# Fitting a minibinder to the copper chaperone PCu(A)C

How do you grip a surface that mixes oily methionines, charged side chains and exposed backbone? The first call for nonpolar contact, while the others need polar partners to replace the water they lose. That is the problem on PCu(A)C, a copper chaperone from Gammaproteobacteria. Every structure and outcome here comes from computer prediction, and no binding was measured.

The target: MIGFSRFRVSTFLLVVLLASCVPAPEGPELTFEAAWIRAAPPGHGMTAGFGTLTNHGPDAIELVGFGSPTWADVSLHRTELVDGVSRMREVESLTVPADGSVELAPGGYHLMLMMPAGPAVPGDKVTVTMTTADGRTFLHEVPVERR

The starting binder: SEEEKERMRKRVEALRKQKDKRQEYVQKNGADDPEKAKLAKELLQLLLERFEELAKQGKATKKKFHKYMVLRYQVMLAFDNPDATLDDLRKIVQ

Here is the predicted structure of the unmutated complex.
């Protein structure tokens, strides 16, 4: 009686503990989810990038640099309304809160990609690099899309 | 800062190579509103000339290049927006 009861309780707790201890899928601490780069007509020589930056870690991430091997410059901008005119102002850093997200969307924060090495057509993939204040680098593969 | 000057010279050259494609885009897509197309071309040329002058003076910085590129982009977006007026375009460059 006693050994059976302790064994069944222990077996049930072990199964529950094993299910609770199943590790979450491992991945990079920062992800750029549902990300996309707007396809650009010939002659624009630049475009914008959007998506959701998600920090899966316990500490805030301060992004201070942006780049790409196939674009000469990448920078973060914010759209602001100034006297009825939309203006894009460059932003030097972006903090993604611990266990949180920041949306990059038209009318808000967005990446600006400038001076491409080649055309930016739908179906292309662009590597976007992001560097943190503490010296980490995150790479994202971002599709070019006609939206 | 000979390396900086050479980098800016290469950027100006690249901007000039893009100019013909921008002019062609505006021409093709401005047939229904020739005043807006004319203004867009004038503003795009003004922005380029302002940046080229900064580069000649050795005063072009990365931040000024980014500002030029963003203003150019905003002119193109307003040109592409059928609801944007001539005054909307002018305000971008003010």
């Amino acid at each position: 009686m006693i050994g059976f009861s302790r064994f069944r309780v222990s077996t049930f707790l072990l199964v529950v503990l094993l299910a609770s201890c199943v590790p979450a899928p491992e991945g990079p601490e920062l992800t750029f989810e549902a990300a996309w780069i707007r396809a650009a007509p010939p002659g624009h020589g630049m475009t914008a990038g959007f998506g959701t930056l998600t920090n899966h870690g316990p500490d805030a991430i301060e992004l201070v640099g942006f780049g790409s091997p196939t674009w000469a410059d990448v920078s973060l901008h914010r759209t602001e309304l100034v006297d009825g005119v939309s203006r894009m102002r460059e932003v030097e850093s972006l903090t993604v809160p611990a266990d949180g997200s920041v949306e990059l969307a038209p009318g808000g924060y967005h990446l600006m990609l400038m001076m491409p090495a080649g055309p930016a057509v739908p179906g292309d993939k662009v590597t976007v690099t992001m560097t943190t204040a503490d010296g980490r680098t995150f790479l994202h593969e971002v599709p070019v899309e006609r939206r | 800062s000979e390396e900086e000057k050479e980098r800016m010279r290469k950027r100006v050259e690249a901007l000039r190579k893009q100019k013909d494609k921008r002019q062609e885009y505006v021409q093709k897509n401005g047939a229904d509103d020739p005043e807006k197309a004319k203004l867009a071309k004038e503003l795009l040329q003004l922005l380029l000339e302002r940046f080229e002058e900064l580069a000649k003076q050795g005063k072009a910085t990365k931040k000024k290049f980014h500002k030029y590129m963003v203003l150019r982009y905003q002119v193109m977006l307003a040109f592409d927006n059928p609801d944007a007026t001539l005054d909307d375009l002018r305000k971008i460059v003010q």

This 94-residue binder lays helix 3 across the target's methionines, with helix 1 beside target residues Pro41 to Gly43 and helix 4 near target Arg87. All swaps are in the binder, each made on the best design so far.

## 1. Tyr25Ala/Gln74Thr/Gln94Arg

According to the structural model, Tyr25Ala/Gln74Thr/Gln94Arg greatly decreases binding. Originally, Tyr25 rests on target Pro41, Gln74 hydrogen-bonds to the backbone of target Ser86, and Gln94 only grazes target Arg87. The shorter side chains may forfeit those contacts, but the new complex is too uncertain to tell.

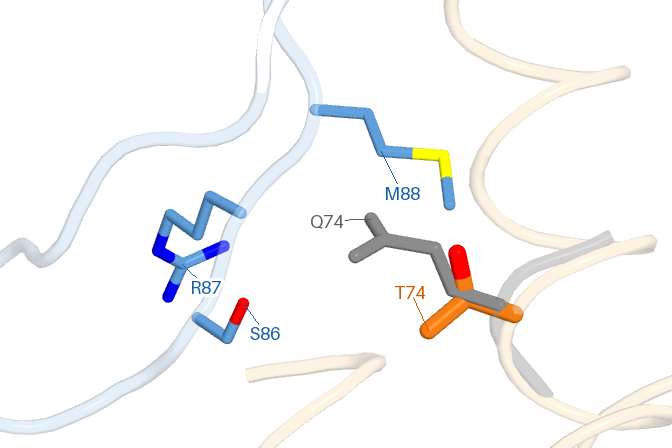
Gln74Thr near target Ser86, Arg87 and Met88, with the old side chain gray, the new one orange and target residues blue. Only one of the repeated predictions is pictured each time, with dashes for its possible hydrogen bonds; the text goes by what most predictions agree on, which may be fewer bonds.

## 2. Lys21Met/Val26Ile

With Lys21Met/Val26Ile, predicted affinity slips. Lys21 lies against target Pro42 and Gly43, whereas methionine touches only the glycine. Position 26 has no lasting contact either way. The binder's Arg72 also loses its hydrogen bond to the backbone of target His44, which may contribute.

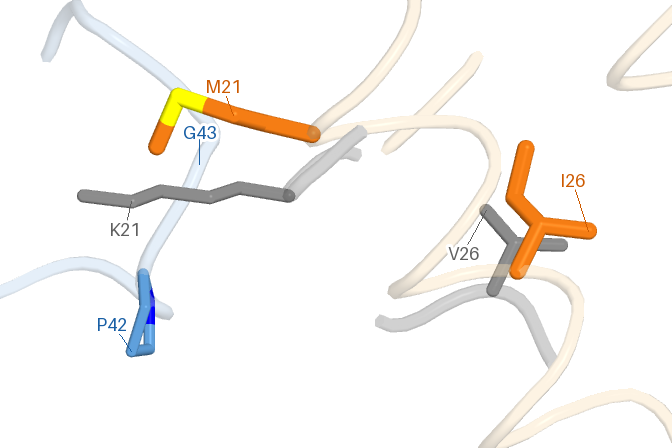
Lys21Met/Val26Ile with target Pro42 and Gly43.

## 3. His66Lys/Met69Trp

Predicted affinity after His66Lys/Met69Trp: reduced. Lys66 replaces histidine's hydrogen bonds to target Asp73 and Glu90 with salt bridges, but leaves target Met114. Trp69 meets the same target methionines as Met69. The binder's Arg11, Lys62 and Lys63 lose their salt bridges, perhaps because the bulky ring shifts the fit.

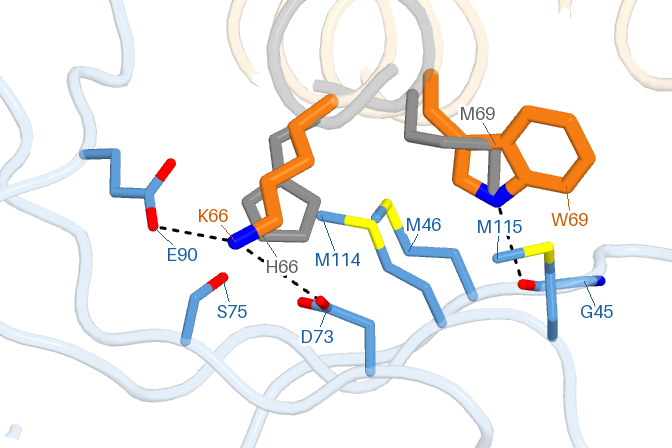
His66Lys/Met69Trp among target Met46, Asp73, Glu90, Met114 and Met115.

## 4. Gln18Met/Arg72Ile

The model has Gln18Met/Arg72Ile decreasing binding. Position 18 moves from target Met115 to Gly45 and Met46. Isoleucine's side chain cannot supply Arg72's hydrogen bond to target His44 and finds no substitute contact, a plausible cost.

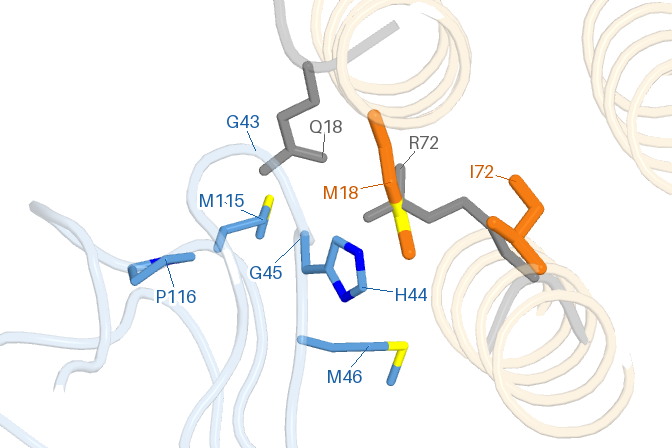
Gln18Met/Arg72Ile beside target His44, Gly45, Met46 and Met115.

## 5. Val70Leu/Arg72Lys

Where Val70Leu/Arg72Lys is made, computed affinity drops sharply. Lys72 preserves the bond to target His44. Leu70 keeps valine's contact with target Met88 but loses His77, and the binder's Tyr73 lets go of target Arg38. A larger residue at 70 may keep helix 3 from seating well.

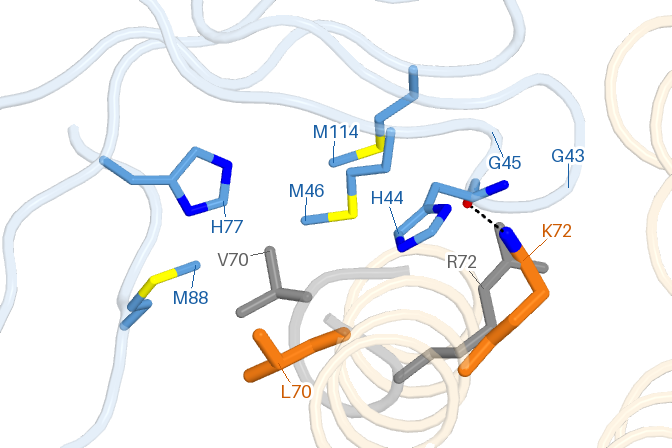
Val70Leu/Arg72Lys with target His44, His77 and Met88.

## 6. Lys21Arg/His66Arg

Expected affinity after Lys21Arg/His66Arg: improved. Arg66 forms salt bridges with target Asp73 and Glu90, retains histidine's contact with Met114 and adds Ser75. Its broad, charged tip seems well suited to the paired acids. Arg21 touches target Gly43 but no longer Pro42, and its share of the gain is unknown. Both swaps carry forward.

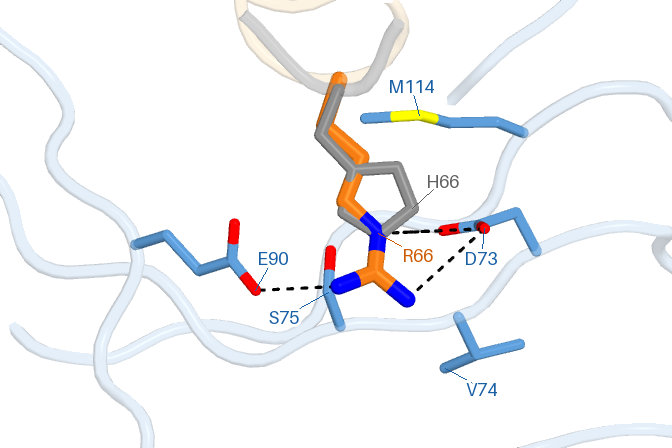
His66Arg with target Asp73, Ser75, Glu90 and Met114.

## 7. Val70His/Arg72His

According to the model, Val70His/Arg72His greatly decreases binding. His70 adds contact with target Met112 and a hydrogen bond to target His110, while His72 loses arginine's hold on target His44. The binder's Tyr73 also leaves target Met88. Extra bulk at 70 may again disturb the fit, despite the added contacts.

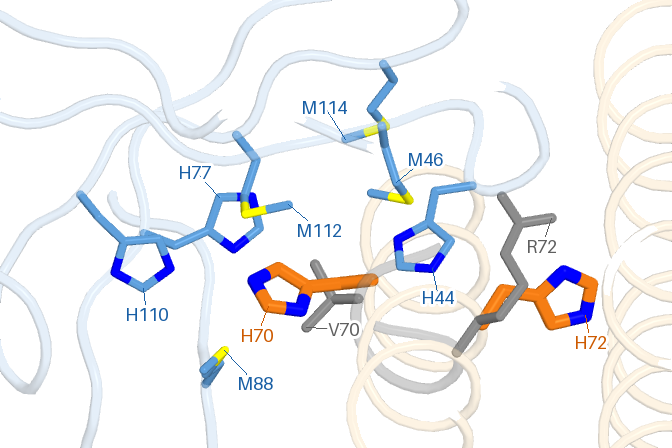
Val70His/Arg72His with target His44, His77, Met88, His110 and Met112.

## 8. Tyr25Phe/Phe65Leu

With Tyr25Phe/Phe65Leu, modelled affinity falls. Without its hydroxyl, ring 25 shifts from target Pro41 to Pro42 while staying against His44. Leu65 touches target Met114 and Met115, as phenylalanine does. These modest changes offer no clear explanation.

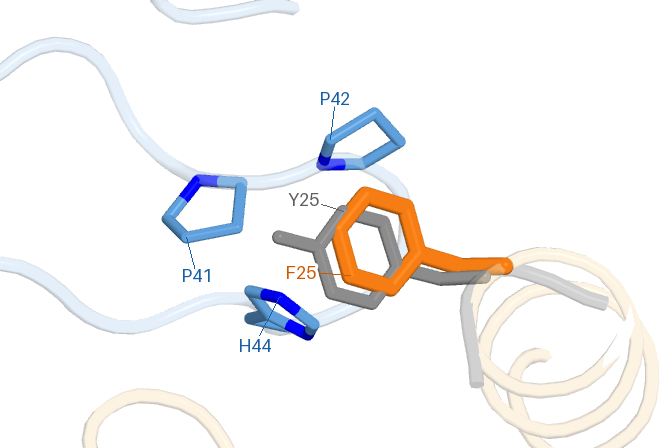
Tyr25Phe beside target Pro41, Pro42 and His44.

## 9. Arg66Ser/Arg72Tyr

Predicted affinity after Arg66Ser/Arg72Tyr: much reduced. Short, neutral Ser66 gives up the salt bridges to target Asp73 and Glu90 and merely brushes Met114, probably a heavy loss. Tyr72 finds no steady partner, and the binder's Lys91 and Ile92 lose their backbone hydrogen bonds with target Arg87.

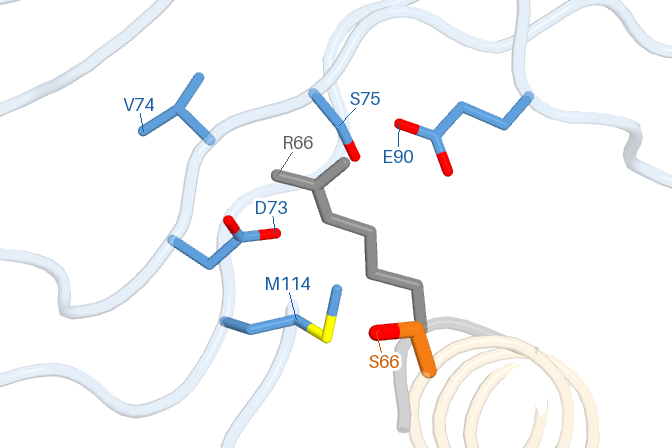
Arg66Ser with target Asp73, Ser75, Glu90 and Met114.

## 10. Leu15Ala/Arg21Gln/Gln74Glu

In the structural model, Leu15Ala/Arg21Gln/Gln74Glu decreases binding. Ala15 loses a faint contact with target Met115, and Gln21 stays against target Gly43. Glu74 gains a salt bridge with target Arg87, and its backbone partner switches from Ser86 to Met88. The new charge pair may not repay the cost of stripping water from an acid, though the other swaps cloud the comparison.

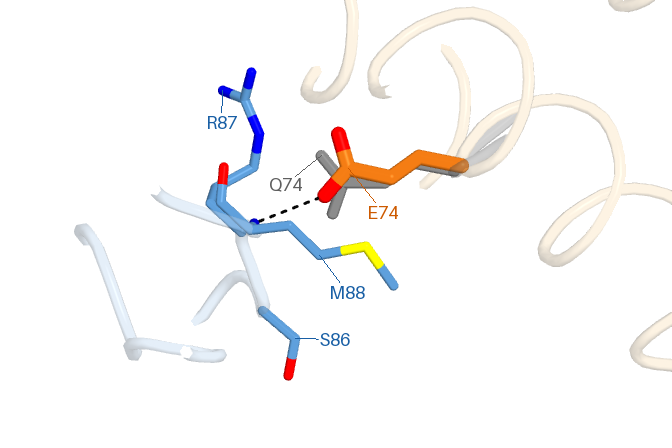
Gln74Glu next to target Ser86, Arg87 and Met88.

## 11. Lys63Tyr/Met69Leu

Where Lys63Tyr/Met69Leu is made, predicted affinity plunges. Tyr63 removes a positive charge that sits loosely by target Glu90 and Glu92. Leu69 keeps contact with target Met46 and Met114 and adds Met115, while the binder's Phe65 leaves Met114. Branched leucine may fit less comfortably than flexible methionine, but the contacts hardly explain so large a drop.

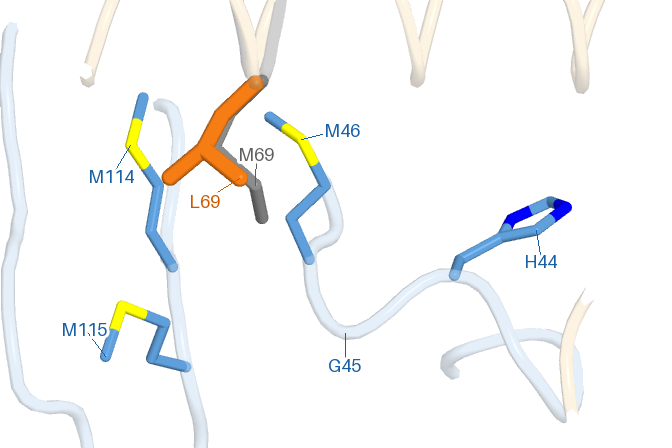
Met69Leu among target Met46, Met114 and Met115.

## 12. Arg22Asn/Val70Ala/Arg72Phe

Computed affinity after Arg22Asn/Val70Ala/Arg72Phe: improved. Where Arg22 only skims target Gly43, Asn22 hydrogen-bonds to the backbone of both Gly43 and His44. Phe72 trades arginine's His44 bond for nonpolar contact with target Met46. Ala70 sits more lightly than valine against target His77 and Met88.

The swaps may cooperate, with asparagine satisfying the backbone, phenylalanine covering the methionine and alanine leaving room. None is tested alone, and all three carry forward.

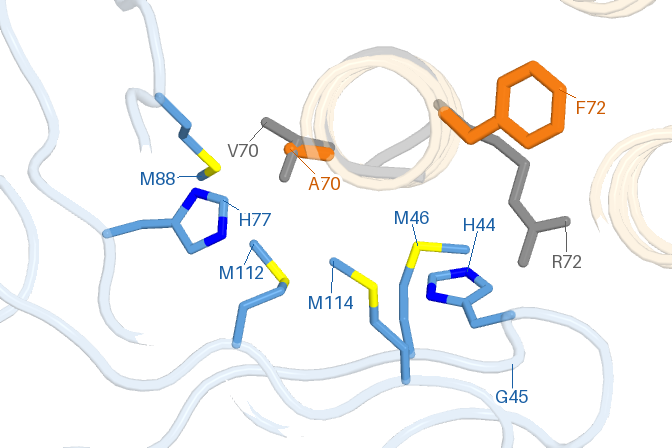
Val70Ala/Arg72Phe with target His44, Met46, His77 and Met88.

## 13. Leu15Met/Gln18Met

According to the model, Leu15Met/Gln18Met increases binding. Met18 gives up glutamine's hydrogen bond to the target His44 backbone and lies along Gly45 and Met46. The binder's Arg21 gains contact with target Gly43 and Gly45, while position 15 stays clear of the target.

Gln18Met also appears in design 4, where predicted binding falls, so its value may depend on neighbors such as Asn22 and Phe72. Both methionines carry forward.

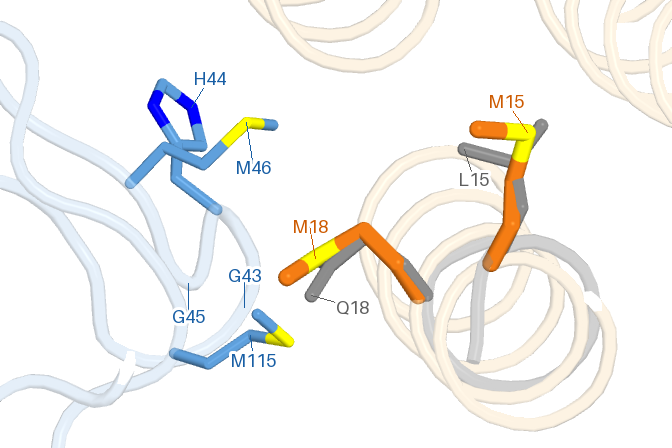
Gln18Met/Leu15Met near target Gly43, His44, Gly45, Met46 and Met115.

## 14. Asn22Asp/Lys63Asp

With Asn22Asp/Lys63Asp, expected affinity falls steeply. Asp22 lacks asparagine's hydrogen-donating amide and loses the bonds to target Gly43 and His44. Position 63 exchanges a salt bridge with target Glu92 for a negative charge near Glu90, which should repel it. Either change could account for the loss.

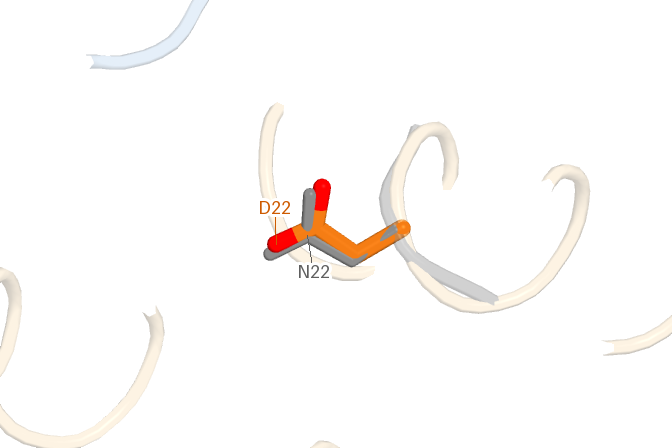
Asn22Asp, with the old binder laid onto the new pose and no target residue close enough to draw.

## 15. Met18Asn/Val75Ile

Predicted affinity after Met18Asn/Val75Ile: reduced. Short, polar Asn18 only grazes target Gly45 and Met46, which methionine covers, and the binder's Arg21 slips off Gly45. Position 75 makes no lasting contact before or after, so lost packing at 18 is the likelier cause.

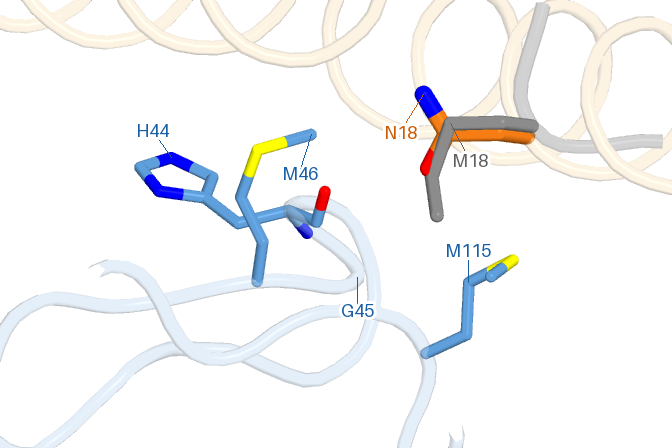
Met18Asn beside target His44, Gly45 and Met46.

## What this target wants

Design 13 is the best overall, with a confidently modelled interface and far better predicted binding than the start. It carries Leu15Met/Gln18Met/Lys21Arg/Arg22Asn/Val70Ala/His66Arg/Arg72Phe.

Its sequence: SEEEKERMRKRVEAMRKMKDRNQEYVQKNGADDPEKAKLAKELLQLLLERFEELAKQGKATKKKFRKYMALFYQVMLAFDNPDATLDDLRKIVQ

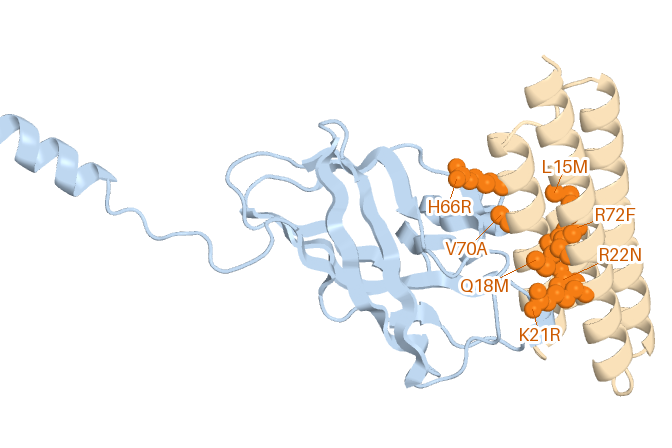
The final complex, with the target pale blue, the binder pale orange and side chains that differ from the start as orange spheres.

The predictions favor a nonpolar center on the target's methionines, supplied by the binder's Met18, Phe65, Met69 and Tyr73, with the tyrosine also hydrogen-bonding to target Arg38. Phenylalanine suits position 72, at least alongside Asn22 and a small residue at 70.

Around that center, they favor arginine at 66 between target Asp73 and Glu90, and lysine at 63 by target Glu92. The target's Pro41 to Gly45 stretch is met by Arg21, the amide of Asn22 and the ring of Tyr25. Gln74 bonds to the backbone of target Ser86, while the backbone of binder residues 91 and 92 holds target Arg87.

The models argue against acids at 22 and 63, residues larger than valine at 70, short polar side chains at 18 and 66, and leucine or tryptophan at 69. Every swap comes with others, so these preferences remain inferences from combinations.